The target was a STAS domain-containing protein.

Target sequence: MVDLTLGSTANRDEVMDLFSKIKDAFAAGQDIKLDASAAEDMSPILAQVILSAGRTASDSGHGFTLVSPSPAMIDAFQGYGLFADLMTIPME

Starting minibinder sequence: MREEGPERAAREFGEAIKEHAEKLGLPINEDKYRRALETFTERWGRPTWEDVEEWLEEYERVIA

A model of the two together, with the target as the first chain:
């Protein structure tokens, strides 16, 4: 199992780094817990990365869980029209 | 009428790509750029892993 953390910002380097770490964990057959409690800024590409990871994990039978998603993250997904999609991802 | 989320999102993503290319002084591959924006909007909320890989290629690298 891999514990990952979503930072407070969603700049280009952070999005790329997160995607790379998720990709590596999937390649290693590892479950992922993504701690999103510190998230403040979101971006459209980051939202799509998170959703694609959740669906890829579900399709492959690996775990992908959002841990303590922040109110700011939830609000951002609502603003993007993606709240229903976000709720398809297991949460703790 | 509410502003469309996917259209706003695609514009924001496209502007981020162009801003990054300008900072690096690099050209944009026009075909890849347009395809990425089209699929970004089309696949909003339902991206495949491959869609995201393609979008991030443009996000990280703006050249052919």
């Amino acid at each position: 199992m891999v514990d990952l953390t979503l930072g407070s910002t969603a700049n280009r380097d952070e999005v790329m780094d997160l995607f790379s770490k998720i990709k590596d964990a999937f390649a290693a057959g590892q479950d992922i817990k993504l701690d999103a409690s510190a998230a403040e800024d979101m971006s459209p590409i980051l939202a799509q990365v998170i959703l694609s990871a959740g669906r890829t994990a579900s399709d492959s039978g690996h775990g992908f869980t959002l841990v303590s998603p922040s109110p700011a993250m939830i609000d951002a997904f609502q603003g993007y029209g993606l709240f229903a999609d976000l709720m398809t991802i297991p949460m703790e | 009428m509410r502003e469309e989320g996917p259209e706003r999102a695609a514009r924001e993503f496209g502007e981020a790509i162009k801003e990054h290319a300008e900072k690096l002084g690099l050209p944009i591959n026009e075909d890849k750029y347009r395809r990425a924006l089209e699929t970004f909007t089309e696949r909003w909320g339902r991206p495949t892993w491959e869609d995201v890989e393609e979008w991030l290629e443009e996000y990280e690298r703006v050249i052919a």

All structures here were computed, and each rise or fall in binding is a prediction that no measurement has confirmed.

With G5I+W44Y+P47T+W49T in the starting binder, predicted affinity was much lower. The binder's W44 had lain against target P44, Q48, Y80 and L82, P47 against target Q48 and S52, and W49 against a patch including target F19, I22, K23 and F26. G5 had only grazed the target. No reliable pose emerged, so shrinking both tryptophans is a plausible but untested cause. The starting sequence remained the working design.

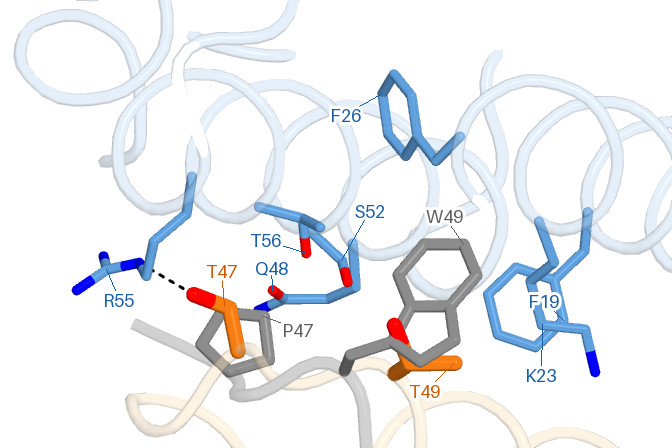
W49T and P47T near target F19, K23, F26, Q48 and S52, with old side chains gray, new ones orange and target residues blue. Here and below, any dashes link polar atoms that lie close in one sampled model; the text goes by what most predictions agree on, which may be fewer bonds.

E12Y+P47S+E53W was predicted to be very harmful. Binder E12 had rested on target P44, and E53 had touched target F19 while forming a salt bridge with K23. Tryptophan cannot make that charge pair, and serine lacks the ring that P47 had set against the target. The complex could not be modelled with confidence, leaving the cause open.

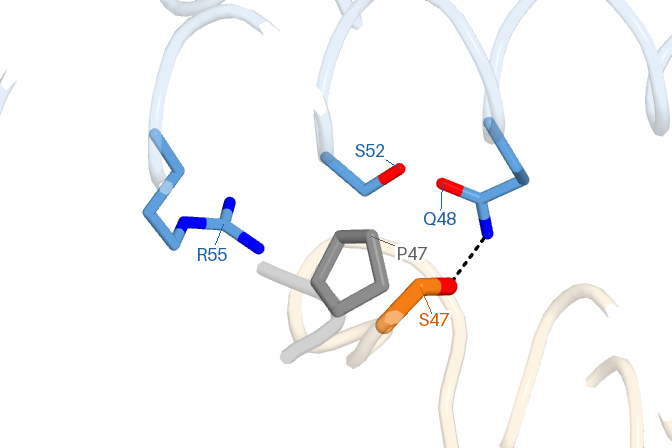
P47S beside target Q48, S52 and R55.

Computed binding stayed about level with H20R+R46M+L56F. Binder R20 traded histidine's hydrogen bond to target R12 for a salt bridge with D13, but brought its positive charge close to R12. M46 reached target L51 and D85, and F56 added target R12 and V15 to the leucine's contacts with M16, F19 and I45. Binder F40, however, lost its packing against target I45 and Q48. Gains and losses may have cancelled, and the mutations were not kept.

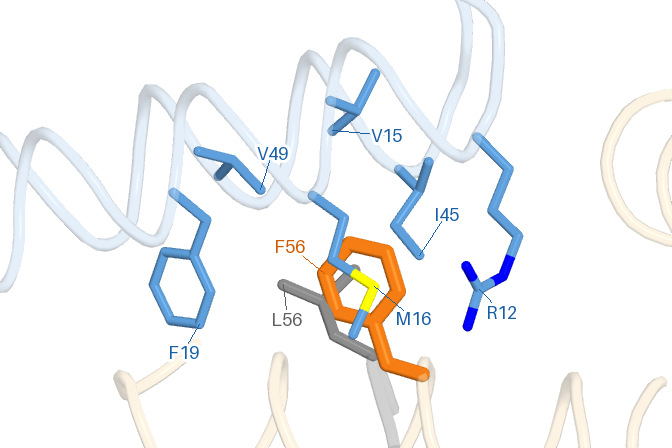
L56F among target R12, V15, M16, F19, I45 and V49.

A9L+R43E was inferior to the working design by the score. A9, in the binder's first helix, had sat against target P44, while R43 had scarcely reached target Q48. Leucine may be too bulky for the alanine's place, though without a dependable pose the charge reversal at 43 could not be excluded.

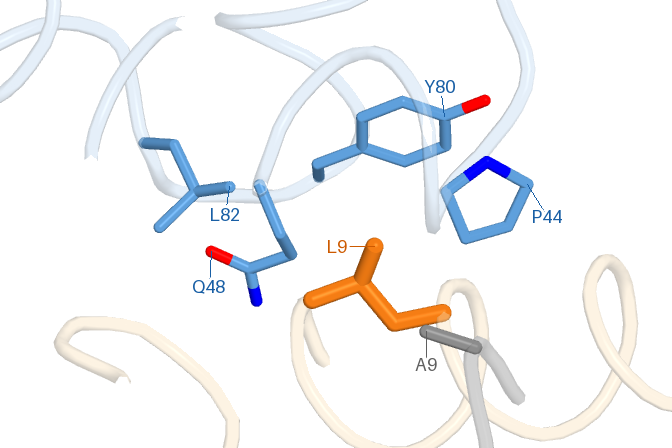
A9L near target P44, Q48, Y80 and L82.

H20R+F40W+G45A lowered predicted affinity. F40, in the binder's second helix, had covered target P44, I45 and Q48, and the backbones of both F40 and the loop residue G45 had hydrogen-bonded to Q48. Extra bulk could have disturbed this close approach, and R20 again risked repulsion from target R12. No trustworthy pose was available to test either idea.

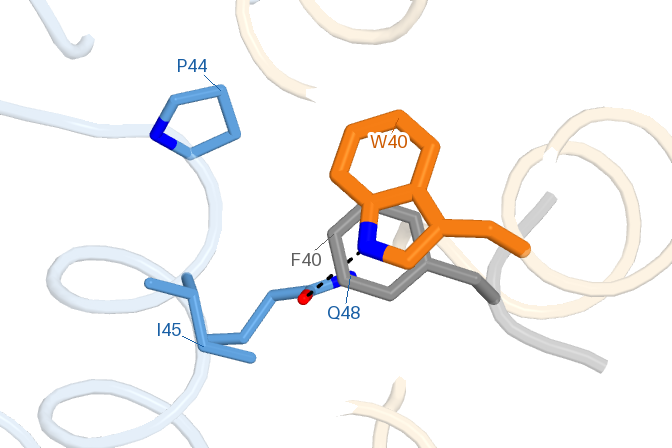
F40W next to target P44, I45 and Q48.

For A9E+F13R+R46H+L56I, computed binding went down sharply. Binder A9 and F13 had met target P44 and I45, L56 had met target M16, F19 and I45, and R46 had been peripheral. Putting charges at 9 and 13 against nonpolar side chains was probably costly, although the placement of this binder was too uncertain to show it.

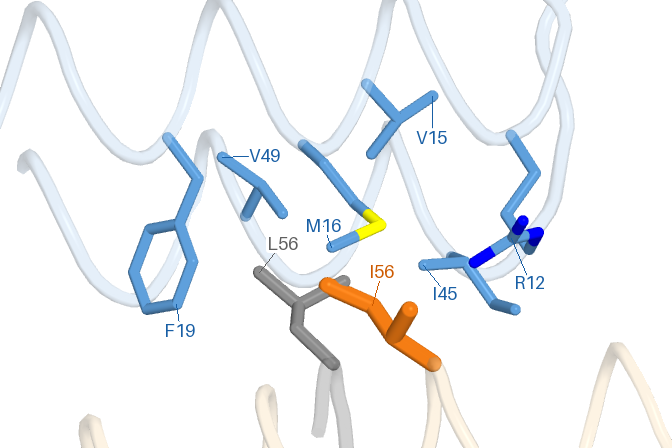
L56I near target V15, M16, F19, I45 and V49.

W49A+L56W came out far inferior by the score. Both positions lie in the binder's third helix and had contacted target F19. Alanine would leave most of W49's patch uncovered, while tryptophan at 56 might crowd target M16 and I45. Neither explanation could be checked, as no convincing pose was found.

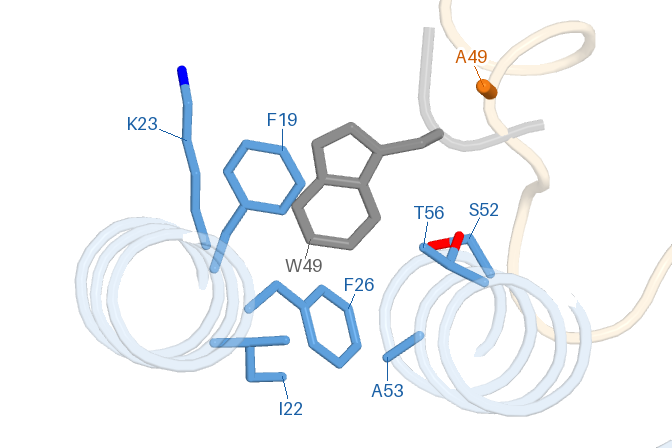
W49A laid onto the earlier design's pose, near target F19, I22, K23, F26 and S52.

Predicted affinity was higher with W49M+E60D. Binder M49 kept the tryptophan's contacts with target F19, I22, K23, F26 and S52, exchanging A53 for T56, so a long, flexible, nonpolar side chain appeared able to cover this patch. Binder E60 had merely leaned on target M16, whereas the shorter D60 formed a salt bridge with target R12. Either could have supplied the gain, and both entered the working design.

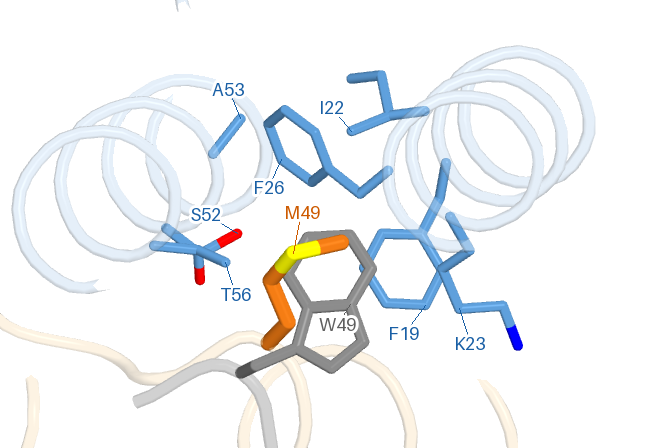
W49M against target F19, I22, K23, F26, S52, A53 and T56.

P47L+Y59K was predicted to be harmful. Binder L47 still touched target Q48 but lost the proline's contact with S52. Binder Y59 had lain against target R12, whereas K59 made no lasting contact, as might be expected of a like charge. The binder's first helix gained contacts with target G79 and Y80, but its F13 and F40 both came off target I45.

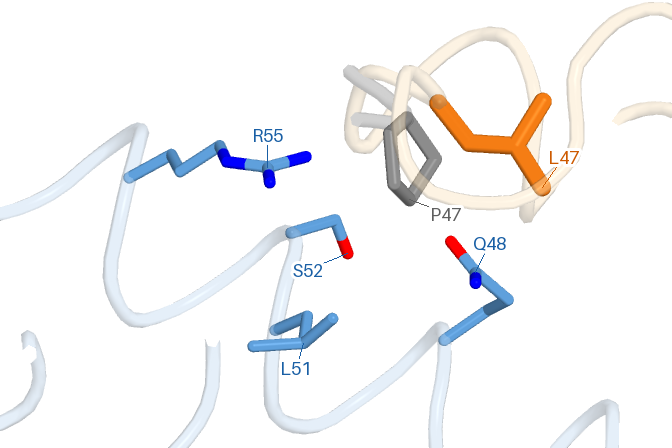
P47L near target Q48, L51, S52 and R55.

Computed binding fell with E53K+L56I. Binder K53 still touched target F19, but the salt bridge to target K23 was gone, with a positive side chain in the acid's place. I56 met the same target residues as leucine, and binder F40 lost its backbone hydrogen bond to target Q48. The charge reversal seemed the likelier cause, though it was not tested alone.

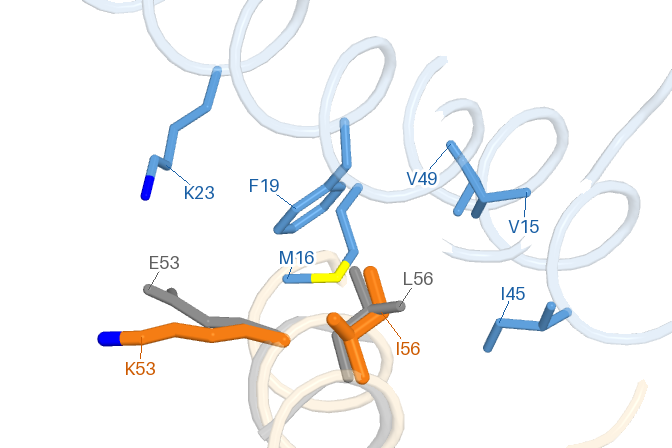
L56I and E53K near target M16, F19, K23 and I45.

F40N+E53D gave a much lower predicted affinity. Binder D53 preserved both the contact with target F19 and the salt bridge with K23. N40, in contrast, only brushed target Q48, giving up the phenylalanine's packing on P44 and I45 and the backbone hydrogen bond. This suggested that a small polar residue at 40 leaves an important nonpolar surface uncovered.

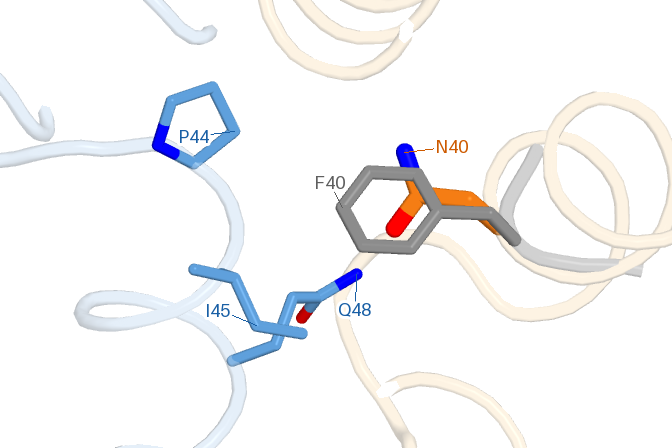
F40N beside target P44, I45 and Q48.

G5L+E7K+H20Y+W55Q was superior by the score. Binder L5 settled against target Y80, which glycine had hardly reached, and Y20 added a hydrogen bond to target R12, which histidine by then only touched. Q55 kept the tryptophan's contact with target I45 but not Q48, and K7 stayed clear of the target. Binder R8 gained a hydrogen bond to the backbone of target G79, and the backbone bond to target Q48 passed from binder F40 to R43. The gain could not be assigned to one mutation, and all were carried forward.

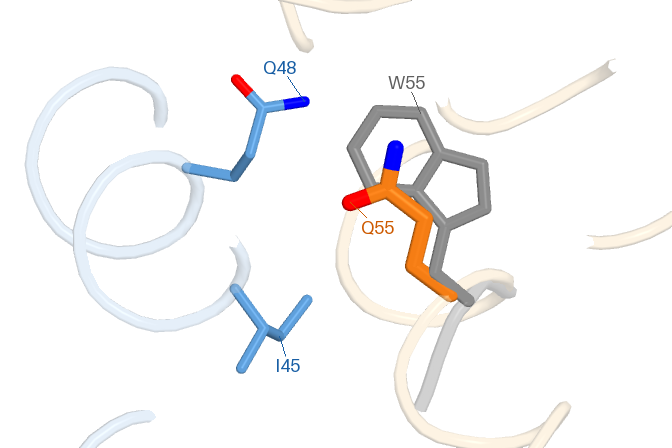
W55Q near target I45 and Q48.

Computed binding went up with L26R+R43S. Binder R43 had bonded to target Q48 through its backbone, and S43 offered that amide a hydrogen bond from a short polar side chain. Position 26 made no stable target contact before or after. Binder P47 picked up target L51, though W44 lost its bond to the backbone of target Y80 and Q55 slipped off target I45. The serine was the more direct explanation, and both mutations joined the working design.

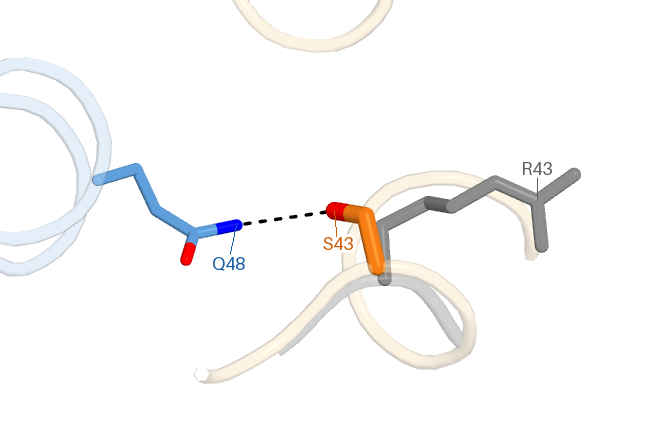
R43S beside target Q48.

D31E+Q55W was predicted to be strongly harmful. Binder position 31 stayed off the interface, while the restored W55 lay against target I45, which glutamine had been only skimming. Binder W44 regained its bond to the backbone of target Y80, and P47 lost target L51. These modest shifts did not explain so large a drop.

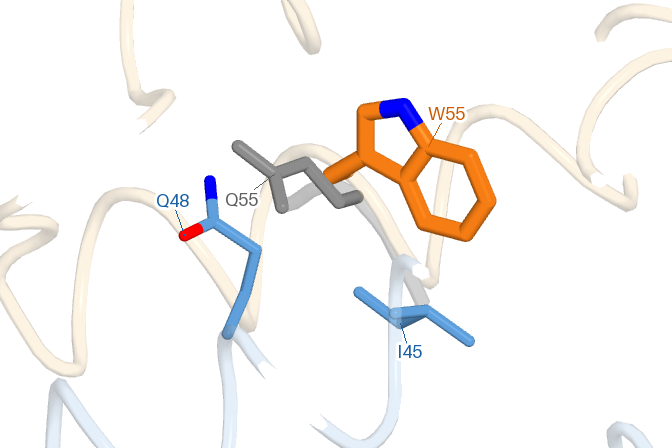
Q55W next to target I45 and Q48.

M1S+F40M+E58A was predicted to be helpful. Binder M40 still covered target P44 and I45, as asparagine had not, but let go of Q48. Nonpolar character therefore seemed to matter more here than an aromatic ring. Binder positions 1 and 58 had no steady contacts in either form. Binder E12 gained a hydrogen bond to target Y80 and W44 recovered its bond to that residue's backbone, while M49 lost target I22. The mutations became part of the working design together, their separate effects unknown.

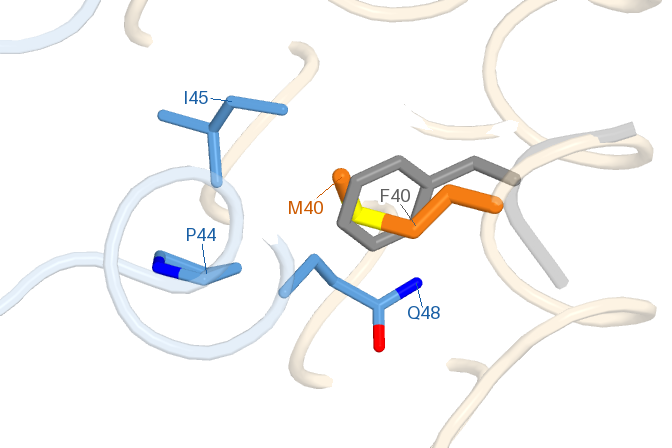
F40M against target P44, I45 and Q48.

Predicted affinity was essentially unchanged by E12D+L56F. Binder D12 kept the contact with target P44 and the hydrogen bond to Y80, and also lay against that tyrosine. F56 extended the leucine's reach to target V15 and V49, and binder R8 formed a salt bridge with target D75. In exchange, binder A9 left target P44, F13 left target I45, and Y20 lost its bond to target R12. The larger ring again seemed to fit without a net benefit, and the working design stood.

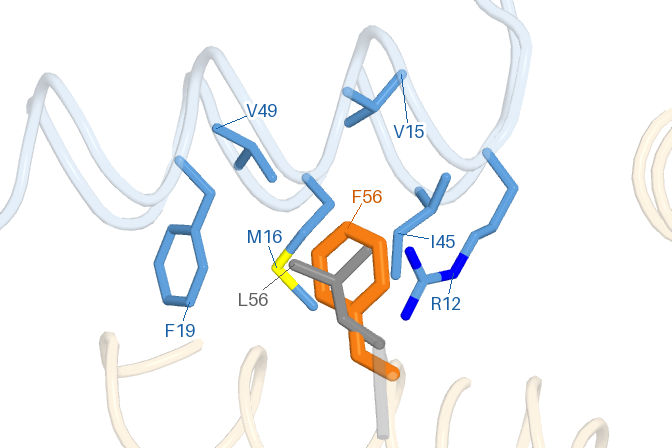
L56F surrounded by target R12, V15, M16, F19, I45 and V49.

With A9G+R11E, computed binding went down. Lacking alanine's methyl group, binder G9 barely reached target P44, and glycine also tends to destabilize a helix. Binder position 11 had no steady target contact with either charge, and V52 gained one with target S52. Weaker packing at 9 was a reasonable explanation, though an indirect effect of R11E remained possible.

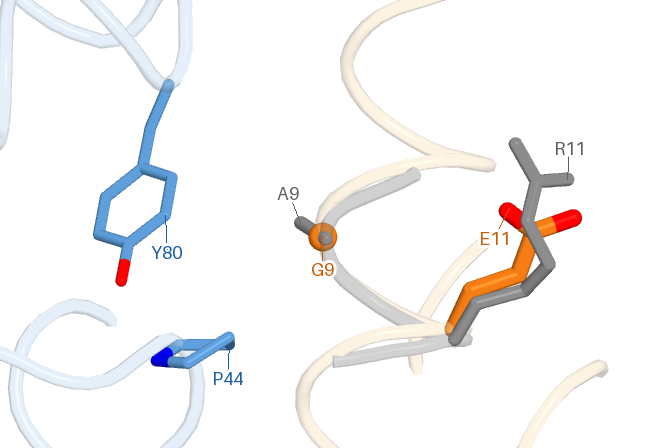
A9G and R11E, shown with target P44 and Y80.

L5S+V52K+L56F+D60E was far inferior by the score. Binder K52 hydrogen-bonded to target Q48 but lost valine's contact with V49 and put a charge beside F19. E60 gave up the salt bridge with target R12 and only grazed M16, while F56 added target V49. Binder S5 bonded to the backbone of target G79, and the binder's N-terminus gained polar contacts, but E12 came off target P44 and Y80, and Y20 lost its bond to target R12. Since L56F had appeared in designs predicted to be harmless, V52K and D60E were the stronger suspects.

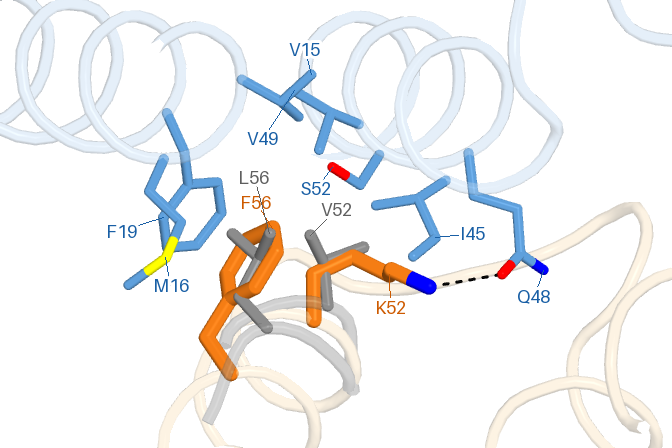
L56F and V52K among target M16, F19, I45, Q48 and V49.

Predicted affinity dropped steeply with A9L+Y20W+M49I+E53D. Binder I49 retained target F19 and K23 but lost F26, S52 and T56, perhaps because the branched side chain lacks methionine's reach. L9 lay on target Y80 instead of P44, and W20 touched target R12 and D13 without tyrosine's hydrogen bond. D53 kept its salt bridge with target K23. Binder E12 also lost its bond to target Y80, and F13 left target I45, so several losses may have added up.

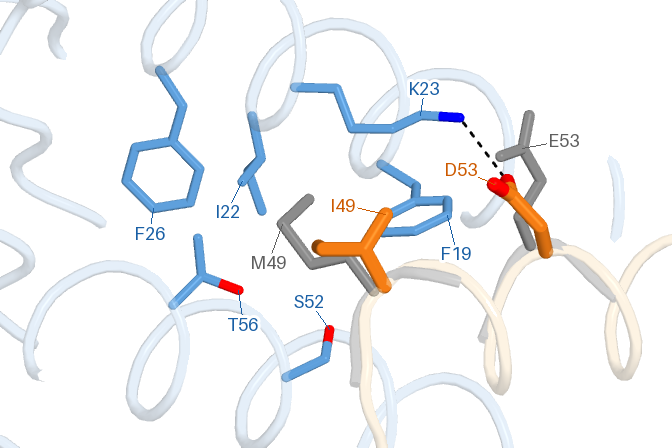
M49I and E53D near target F19, K23, F26, S52 and T56.

The best design overall was the one completed by M1S+F40M+E58A, which also carried W49M+E60D, G5L+E7K+H20Y+W55Q and L26R+R43S. Its interface was modelled with confidence, and its predicted affinity was much higher than that of the starting binder.

Final sequence: SREELPKRAAREFGEAIKEYAEKLGRPINEDKYRRALETMTESWGRPTMEDVEEQLEAYDRVIA

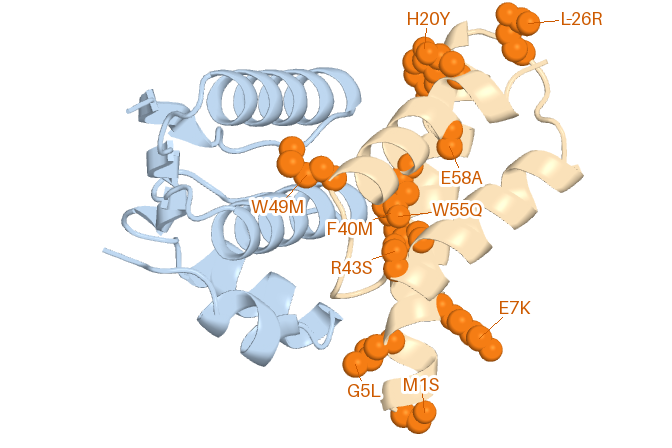
The whole final complex, with the target pale blue, the binder pale orange and side chains that differ from the start as orange spheres.

The predictions favored nonpolar side chains of the right size over the target's helices, with the caveat that every mutation was tested in combination. On the binder's third helix, this meant a long residue such as methionine at 49 for target F19, K23 and F26, valine at 52 for target F19 and V49, and leucine or phenylalanine at 56 for target M16, F19 and I45. Target P44 and I45 were best covered by binder A9, F13 and M40. In the binder's loop, W44 lay against target Y80 and L82, and P47 against target Q48, L51 and S52.

Around this core, the predictions favored matched polar partners: glutamate at binder 53 for target K23, aspartate at 60 and tyrosines at 20 and 59 for target R12, either acid at 12 for target Y80, and S43 with the backbone of G45 for target Q48.

Designs with lower predicted affinity suggested avoiding lysine at binder 52, 53 or 59, charges at 9 or 13, glycine or leucine at 9, asparagine or tryptophan at 40, short or branched residues at 49, replacement of P47, and a return to tryptophan at 55. Added contacts were not enough to raise computed binding when the design also gave up its hold on target P44, I45 or R12.